User: I'd like to understand what improves an antibody Fv against the DUF3718 domain-containing protein from Limnobaculum. The chain shown may be one domain of it.
Target sequence: MRAMKIFLMLGALSCSAGAMATSVEQSCLDYGKKMMKNNPDMVALLKQAKIDSSSVIIERFEGKVGKQPVSTEVTAKINSAQEKLGAIFCLVNNDSPLYFHYFSVEE
Starting Fv, heavy (H:) then light (L:) chain: VH: EVQLQQSGPELVKPGASVKMSCKASGYTFPDYYINWVKQSHGKSLEWIGRILPQRDVSFYNQKFKGKATLTVDKSSRTAHMELRSLTSADSALYFCVRIIHMGRRYDAYWGQGTTVTVSS VL: DILLTQSPAILSVSPGERVSFSCRASQSLFFQIHWYQQRTNGSPRLVIKYTSKLESGIPSRFSGSGSGTDFTLSINSVESEDIADYYCQQMNESSTTFGGGTKLEIK

Predicted starting complex, target first:
Amino acid sequence: MRAMKIFLMLGALSCSAGAMATSVEQSCLDYGKKMMKNNPDMVALLKQAKIDSSSVIIERFEGKVGKQPVSTEVTAKINSAQEKLGAIFCLVNNDSPLYFHYFSVEE
Amino acid sequence: EVQLQQSGPELVKPGASVKMSCKASGYTFPDYYINWVKQSHGKSLEWIGRILPQRDVSFYNQKFKGKATLTVDKSSRTAHMELRSLTSADSALYFCVRIIHMGRRYDAYWGQGTTVTVSS
Amino acid sequence: DILLTQSPAILSVSPGERVSFSCRASQSLFFQIHWYQQRTNGSPRLVIKYTSKLESGIPSRFSGSGSGTDFTLSINSVESEDIADYYCQQMNESSTTFGGGTKLEIK
Repeated sequence: MRAMKIFLMLGALSCSAGAMATSVEQSCLDYGKKMMKNNPDMVALLKQAKIDSSSVIIERFEGKVGKQPVSTEVTAKINSAQEKLGAIFCLVNNDSPLYFHYFSVEE
Repeated sequence: EVQLQQSGPELVKPGASVKMSCKASGYTFPDYYINWVKQSHGKSLEWIGRILPQRDVSFYNQKFKGKATLTVDKSSRTAHMELRSLTSADSALYFCVRIIHMGRRYDAYWGQGTTVTVSS
Repeated sequence: DILLTQSPAILSVSPGERVSFSCRASQSLFFQIHWYQQRTNGSPRLVIKYTSKLESGIPSRFSGSGSGTDFTLSINSVESEDIADYYCQQMNESSTTFGGGTKLEIK
């Protein structure tokens, strides 16, 4: 089993974007809030969630969502200030999440 | 009451393909994964993969990529698994399983199984 | 890949005895363990979910415990109806693993 955390900040020649890039795990969480918009309890849970950065697992994924290709799976634990909230999972293509799932790691 | 009714036993020749079905009732079929599990003689369980009808997204055990293909027909509330290039190693009992792992919910309901016998 | 190793392969006990089933993961689990019972000629059924939560309709003599890599299913007073094979299982969104199983026999 591979668990790989990839945070690469490579020194590059003098080019800066007008905005900071959102991590793929944060993009996953943000996508989840959008996808769950018709479930107020879930939206409330996800809004208070913070990603446990040490728990992030990013792996290759070869597959599709419908007809759209995806290349990356992302899993991360989420917490609030008071408790563990569970975990999130996304399928991602070129930094664009296309599938979101929330599940508990404990009950 | 949830029911997963699997198709009957299959006796097939090596090299052929087989497609089995799992007809669901008693719940909102598109909303939940159908998983497929192989039980070999000697009782070991191996997860083959799962499919979510609503999103048409599938996950496969690497061992079964190229061997198994999962599909659904939402209009008939039926999940299908096709196994190709059959060998005697594919002779087994195959279950479909509705597993819910969503939020804080976990539940599993198993079909009765479909026996596949590959005879030379 | 996460491997689940169950031991022993066969447990043989007298009625009324306490029995414990062992499931060891090849690495610390991100998600929790679930336990299934399969009687002869039957389909598996869920007994314990999330390591220690008893499934509805399962007798209270069943319990589960563990964390990290070591997990246990226990029956505190074995009855003849408990004769079955027992499997541990873990899953994440993209994959699922079962243990090799432990057969319970009554001598």
What does the binding site look like?

Expert: It is mostly a strand surface with a greasy, aromatic middle: target F61, F89, L91, Y99 and F103. Charged residues surround it, including K77, E73 and, near the chain's end, E106 and E107. The heavy chain covers Y99 and the G66 edge, while the light chain sits over K77, A87 and the E107 end. Residues are numbered sequentially along each chain. Structures and outcomes alike are computed, read from how favorably a structure prediction model rates each interface, not measured. Whether any of these designs really binds is unknown.

User: Call the best design so far the incumbent, so for now that's the starting Fv. The first round is H:Y33→G, in CDR-H1. What is at stake?

Expert: H:Y33 hydrogen-bonds to target Y99. Against the incumbent, the swap is computed to be strongly unfavorable, so the starting Fv stays. The model finds no arrangement it trusts for the glycine version. A likely reason is that glycine has no side chain with which to replace the tyrosine's hydrogen bond.

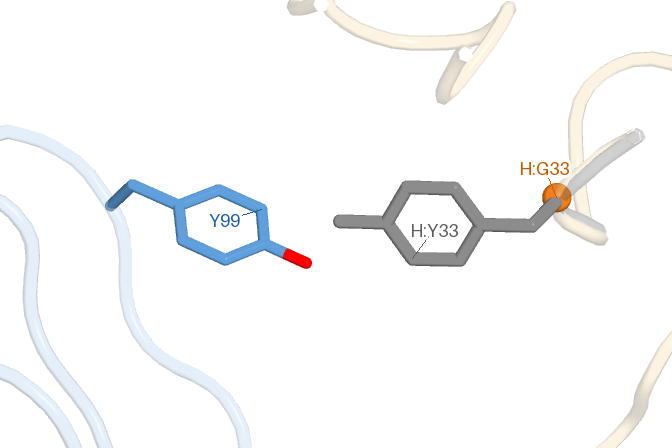
With the old side chain in gray, the new one in orange and target residues in blue, H:Y33→G is shown beside target Y99, the variant laid onto the earlier design's pose. Throughout, dashed lines are the polar contacts of just the one model drawn; only those that persist from model to model count as bonds in the text.

User: Next is H:R104→I, in CDR-H3. What does the arginine touch?

Expert: It lies against target E107. Replacing it is computed to be strongly unfavorable relative to the incumbent, which remains unchanged. Again the predicted complex is too uncertain to read new contacts from. Isoleucine is greasy and uncharged, so it probably suits this acidic end of the target less well than a positive arginine.

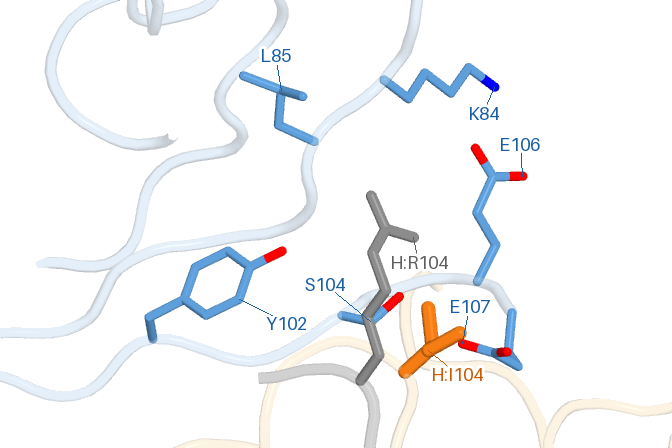
H:R104→I is shown with target K84, L85, Y102, S104, E106 and E107, the variant laid onto the earlier design's pose.

User: This round pairs H:Y33→F with L:E93→S, in CDR-L3. What are the old roles?

Expert: H:Y33 has its hydrogen bond to target Y99, and L:E93 rests against target F89 and F103. Together the swaps are computed to be strongly unfavorable, and the incumbent holds. No reliable pose emerges. Phenylalanine keeps the ring but drops the hydroxyl, and serine offers little surface to two aromatic neighbors. Either change could hurt, and this round can't separate them.

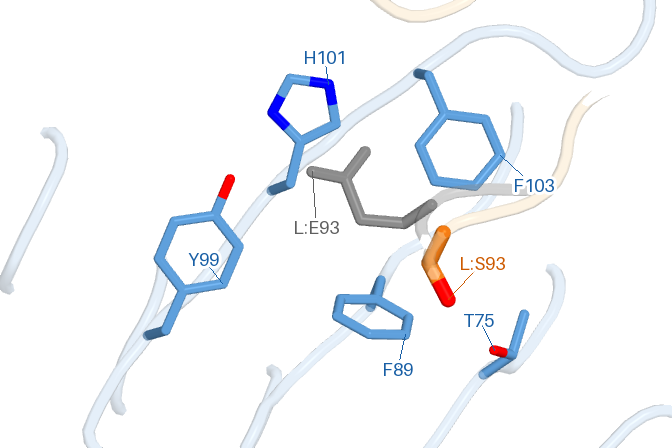
L:E93→S is shown with target T75, F89, Y99, H101 and F103, the variant laid onto the earlier design's pose.

User: Now two CDR-L1 swaps, L:Q27→F and L:F30→S. Do both residues touch the target?

Expert: L:Q27 has no steady contact, whereas L:F30 covers target K77 and V105. Measured against the incumbent, the pair is computed to be strongly unfavorable, so neither swap is kept. The model can't place this version dependably. Losing the broad ring at L:30 for a small polar group is a plausible cause, though the added phenylalanine at L:27 may contribute.

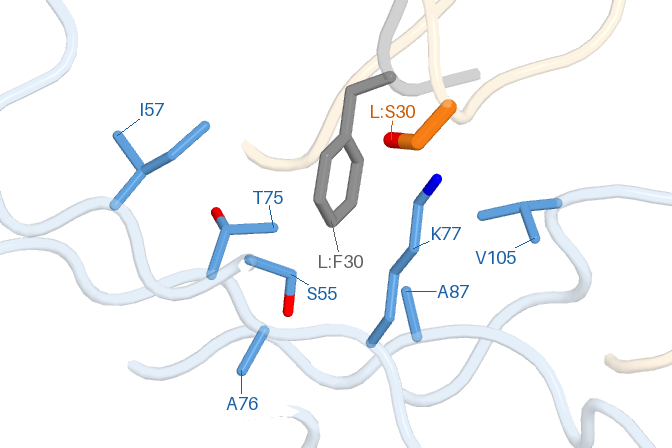
L:F30→S is shown with target S55, I57, T75, A76, K77, A87 and V105, the variant laid onto the earlier design's pose.

User: What about H:R55→S in CDR-H2, combined with H:R104→I?

Expert: H:R55 lies on target V65, shares a backbone-to-backbone hydrogen bond with G66, and uses its side chain to hydrogen-bond to the backbone of L98. H:R104 sits against E107. The combination is computed to be strongly unfavorable and the incumbent stands. No trustworthy pose results. H:R104→I already has that outcome alone, so the round says little about serine at H:55, although serine is too short to replace all of arginine's reach.

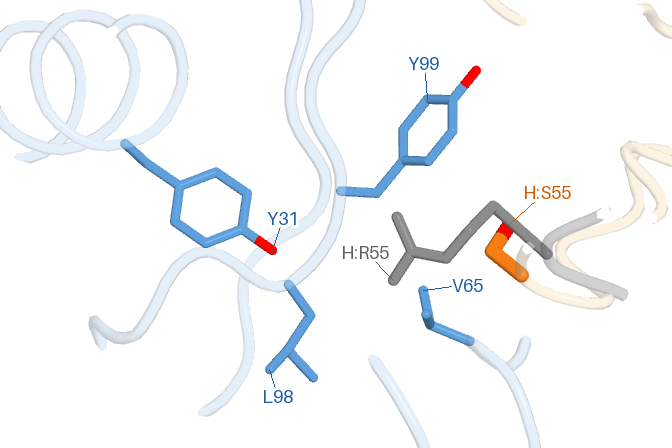
H:R55→S is shown with target Y31, V65, L98 and Y99.

User: Then H:M102→S, in CDR-H3. Is the methionine doing much?

Expert: It only grazes target H101 and Y102. This swap is computed to be favorable, so the version with H:S102 becomes the incumbent. The serine makes the same light contact, and elsewhere L:F30 gives up its contact with V105. The listed contacts therefore don't explain the gain. Serine's smaller, more polar side chain may simply suit this spot better.

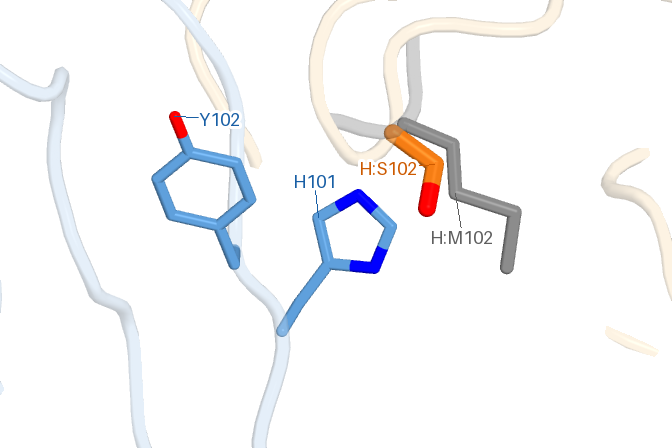
H:M102→S is shown with target H101 and Y102.

User: From that new incumbent, the round is H:Y33→R with L:Y50→P, the latter in CDR-L2. What do the tyrosines do?

Expert: H:Y33 still hydrogen-bonds to target Y99, and L:Y50 lies across S104, V105, E106 and E107. Swapping both is computed to be strongly unfavorable, leaving the H:S102 design in place. The model offers no dependable complex. Arginine brings charge to an aromatic neighbor, and proline lacks tyrosine's ring and hydroxyl, but the two effects can't be told apart here.

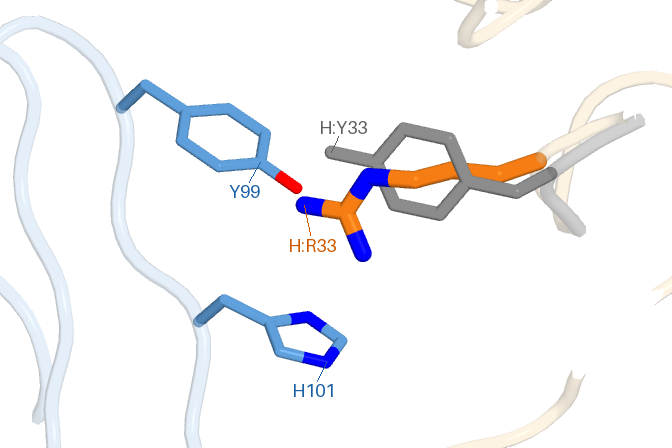
H:Y33→R is shown with target Y99 and H101, the variant laid onto the earlier design's pose.

User: So try L:Y50→S by itself. How does that compare?

Expert: The tyrosine's starting contacts are the same four residues, S104 through E107. Even alone, this swap is computed to be strongly unfavorable against the incumbent, which doesn't change. There is no settled pose to inspect. Serine keeps a hydroxyl but loses the large ring, so the lost surface is the likely problem.

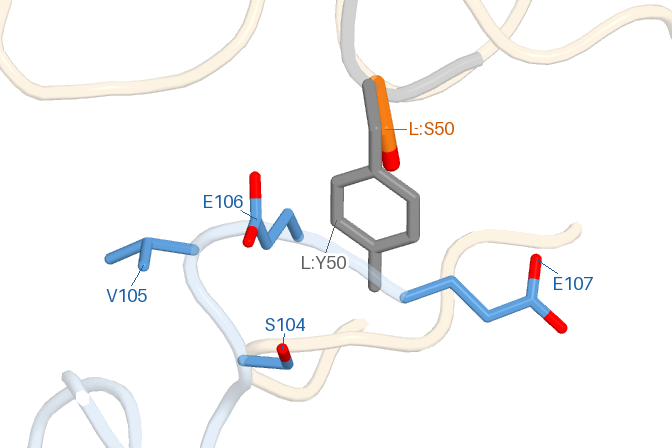
L:Y50→S is shown with target S104, V105, E106 and E107, the variant laid onto the earlier design's pose.

User: Back to CDR-H2: H:R55→T and H:V57→R together. What do they replace?

Expert: H:R55 covers target V65 and Y99, with its hydrogen bonds to G66 and to the backbone of L98. H:V57 lies against Y99. The double swap is computed to be strongly unfavorable, so the incumbent is retained. The predicted placement is unreliable. Threonine is shorter and uncharged, while arginine puts charge where a small greasy residue met an aromatic one. Neither can be blamed on its own.

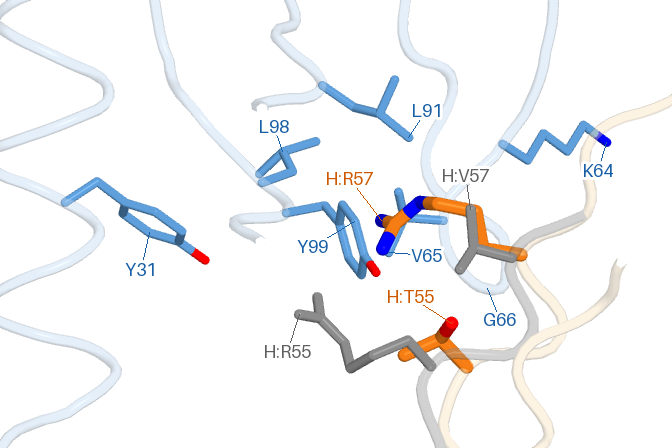
H:R55→T and H:V57→R are shown with target Y31, K64, V65, G66, L91, L98 and Y99, the variant laid onto the earlier design's pose.

User: And L:F30→A, as a single swap?

Expert: In the incumbent, L:F30 spreads over target S55, T75, K77 and A87. Trimming it to alanine is computed to be strongly unfavorable, and the phenylalanine stays. The model loses confidence in the whole arrangement. Alanine is greasy but small, which suggests that the size of the aromatic side chain matters here.

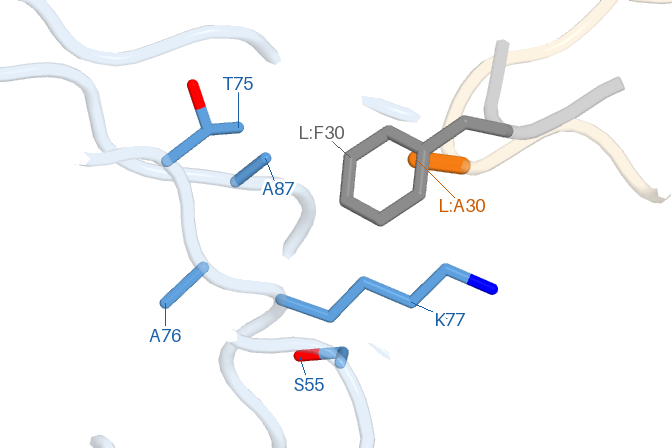
L:F30→A is shown with target S55, T75, A76, K77 and A87.

User: Next come two gentler-looking changes, H:V57→I and L:Y50→F. What contacts are involved?

Expert: H:V57 touches target Y99, and L:Y50 again covers S104, V105, E106 and E107. Mild as they look, together they are computed to be strongly unfavorable compared with the incumbent, which survives. No pose is trustworthy. Phenylalanine lacks tyrosine's hydroxyl, a possible loss beside two glutamates, but the extra bulk of isoleucine could matter too.

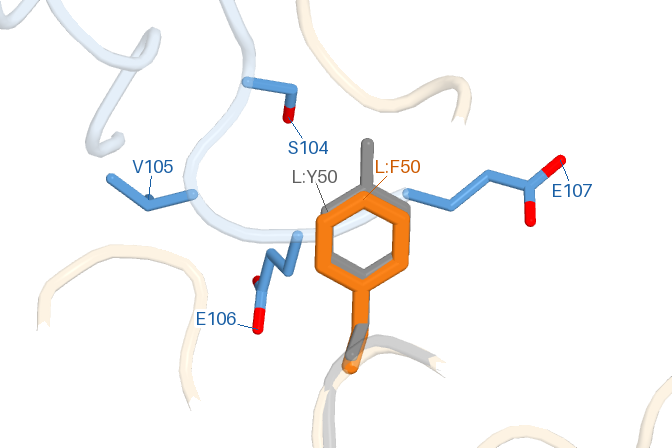
L:Y50→F is shown with target S104, V105, E106 and E107, the variant laid onto the earlier design's pose.

User: This round joins H:A108→F in CDR-H3 with L:E93→F in CDR-L3. What do the old residues contribute?

Expert: H:A108 has no steady target contact. L:E93 lies on target F89 and H101 and hydrogen-bonds to Y99. The pair is computed to be strongly favorable, so both swaps are carried forward with H:S102. L:F93 now covers T75, A87, F89 and F103, while H:F108 still has no steady contact. H:S102 gains backbone hydrogen bonding with S104, though H:H101 and H:G103 lose hydrogen bonds. An aromatic side chain probably suits this greasy patch better than a charged one, but the pair shares the credit.

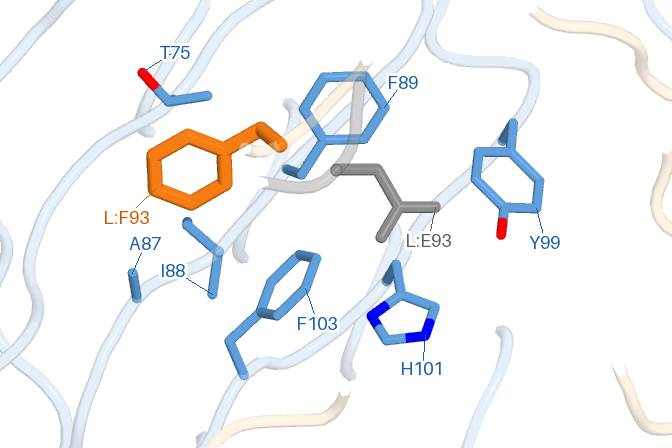
L:E93→F is shown with target T75, A87, I88, F89, Y99, H101 and F103.

User: With that as the incumbent, consider H:G103→V in CDR-H3 plus L:S94→R in CDR-L3. What is there now?

Expert: H:G103 lightly brushes target F103, S104, V105 and E106. L:S94 hydrogen-bonds to E73 and rests on F89. Making both changes is computed to be strongly unfavorable, and the incumbent stays. The model gives no firm pose. Valine adds bulk to a close-fitting loop, a likely source of trouble, but the arginine's share is unknown.

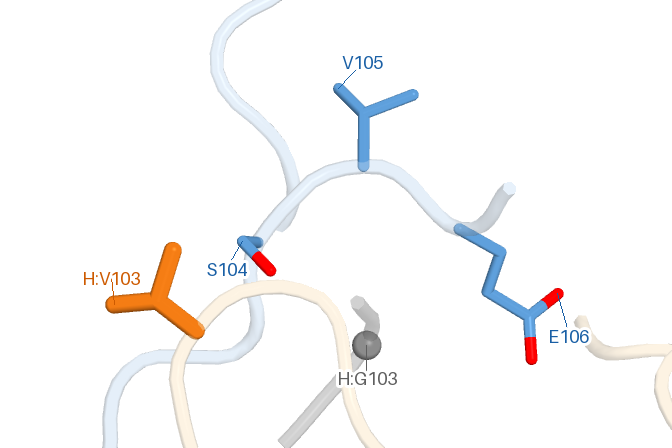
H:G103→V is shown with target S104, V105 and E106, the variant laid onto the earlier design's pose.

User: Now H:S102→H. What would the serine give up?

Expert: Its backbone hydrogen bonding with target S104 is at stake. The swap is computed to be unfavorable, less severely than many others, and the serine is kept. Histidine has no steady contact, and H:H101 leaves F103. H:R104 gains a salt bridge with E106, yet that doesn't make up the difference. Histidine's larger side chain may disturb the loop.

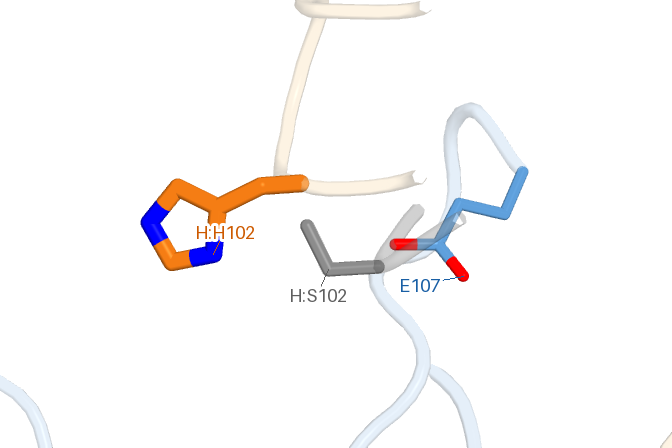
H:S102→H is shown with target E107, the old binder laid onto the new pose.

User: Can H:G103→V be judged alone?

Expert: Yes. The glycine has the same light contacts as before, with target F103 through E106. By itself, valine is computed to be strongly unfavorable, so the incumbent is untouched. Valine now grazes only M42, and the backbone hydrogen bonds from H:S102 and H:R104 to S104 disappear. Added side-chain bulk is the probable cause, since glycine has none.

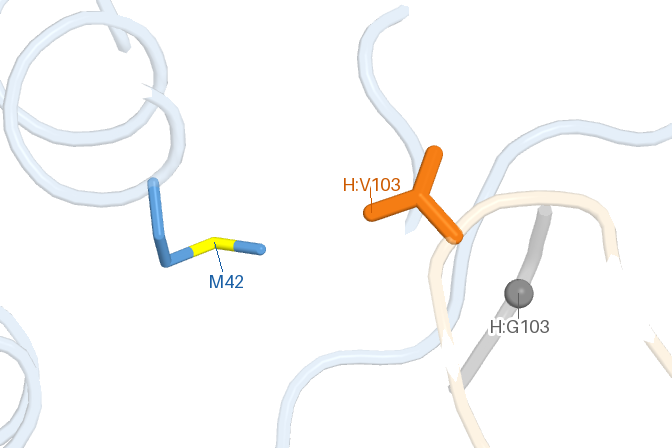
H:G103→V is shown with target M42, the old binder laid onto the new pose.

User: What about H:R55→Y, an aromatic in place of the arginine?

Expert: H:R55 hydrogen-bonds with target G66 through its backbone and to the backbone of L98 through its side chain, and also lies on Y99. Tyrosine there is computed to be strongly unfavorable, and the incumbent keeps its arginine. The new ring covers M35 and Y99 and the G66 bond survives, but the L98 bond goes, as do the CDR-H3 backbone bonds to S104. Tyrosine lacks arginine's charge and length, which may explain part of this.

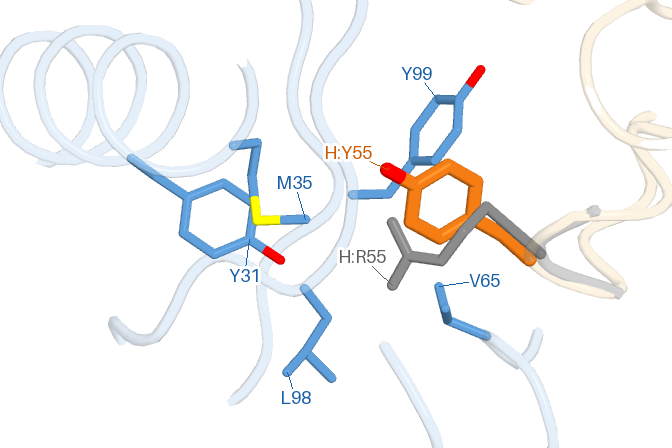
H:R55→Y is shown with target Y31, M35, V65, L98 and Y99.

User: And H:L52→D in CDR-H2 together with L:S94→R?

Expert: H:L52 lies against target Y99, and L:S94 has its hydrogen bond to E73 and contact with F89. The two swaps are computed to be strongly unfavorable, so neither is adopted. That is surprising from the new contacts alone: H:D52 hydrogen-bonds to Y99, and L:R94 forms salt bridges with E59 and E73. However, H:S102 loses its backbone bonds to S104. A charged aspartate in place of greasy leucine may be costly, but the pair isn't separated.

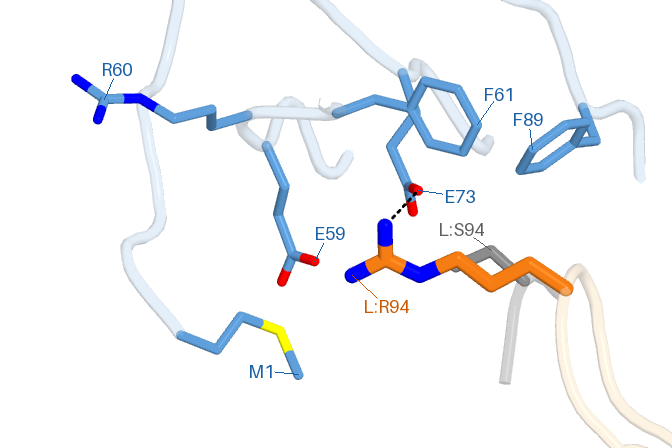
L:S94→R is shown with target M1, E59, R60, F61, E73 and F89.

User: Which design stands at the end, then?

Expert: The one carrying H:M102→S, H:A108→F and L:E93→F. Overall it is computed to be strongly favorable relative to the starting Fv, with a confidently predicted interface.
Final Fv, heavy then light chain: VH: EVQLQQSGPELVKPGASVKMSCKASGYTFPDYYINWVKQSHGKSLEWIGRILPQRDVSFYNQKFKGKATLTVDKSSRTAHMELRSLTSADSALYFCVRIIHSGRRYDFYWGQGTTVTVSS VL: DILLTQSPAILSVSPGERVSFSCRASQSLFFQIHWYQQRTNGSPRLVIKYTSKLESGIPSRFSGSGSGTDFTLSINSVESEDIADYYCQQMNFSSTTFGGGTKLEIK

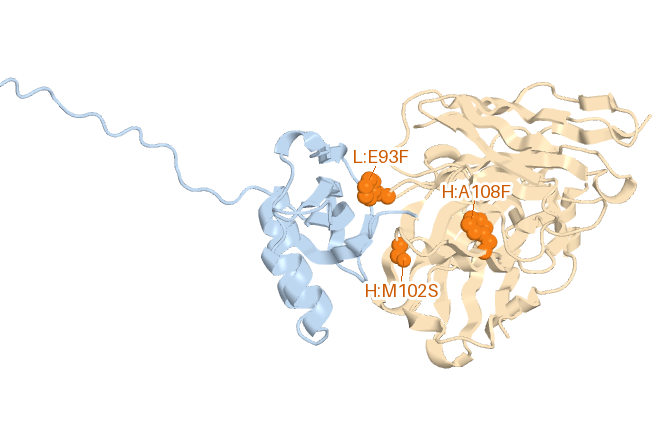
The whole final complex is shown with the target in pale blue, the binder in pale orange, and the side chains that differ from the start as orange spheres.

User: What does this target want from a binder?

Expert: The predictions favor aromatic side chains over its greasy strands, and polar or positive ones where hydrogen bonds and acidic residues wait. At H:33, keep tyrosine for target Y99: glycine fails alone in the predictions, while phenylalanine and arginine were tried only in pairs. At L:30, keep a large aromatic, since alanine alone is strongly unfavorable. At L:50, keep tyrosine across S104 to E107. Serine alone is unfavorable, and phenylalanine remains unproven because it came with another swap.

Arginine is favored at H:55, where it reaches the backbone of L98, and at H:104, near the acidic end. In CDR-H3, the predictions prefer small residues: serine at H:102 over methionine or histidine, and glycine at H:103 over valine. Phenylalanine at L:93 fits the patch around F89 and F103, but its benefit can't be separated from that of H:F108.

H:D56 and H:F59 also hold contacts, at G66 and at F61, F89 and L91, but no swap tests them. The evidence at H:52, H:57 and L:94 comes only from pairs, so caution is wiser than a rule there. Avoid shrinking the aromatics, removing the arginines or adding bulk at H:102 and H:103. And don't trust a new salt bridge by itself: here, such gains come alongside the loss of backbone hydrogen bonds to S104, and the predicted result is worse.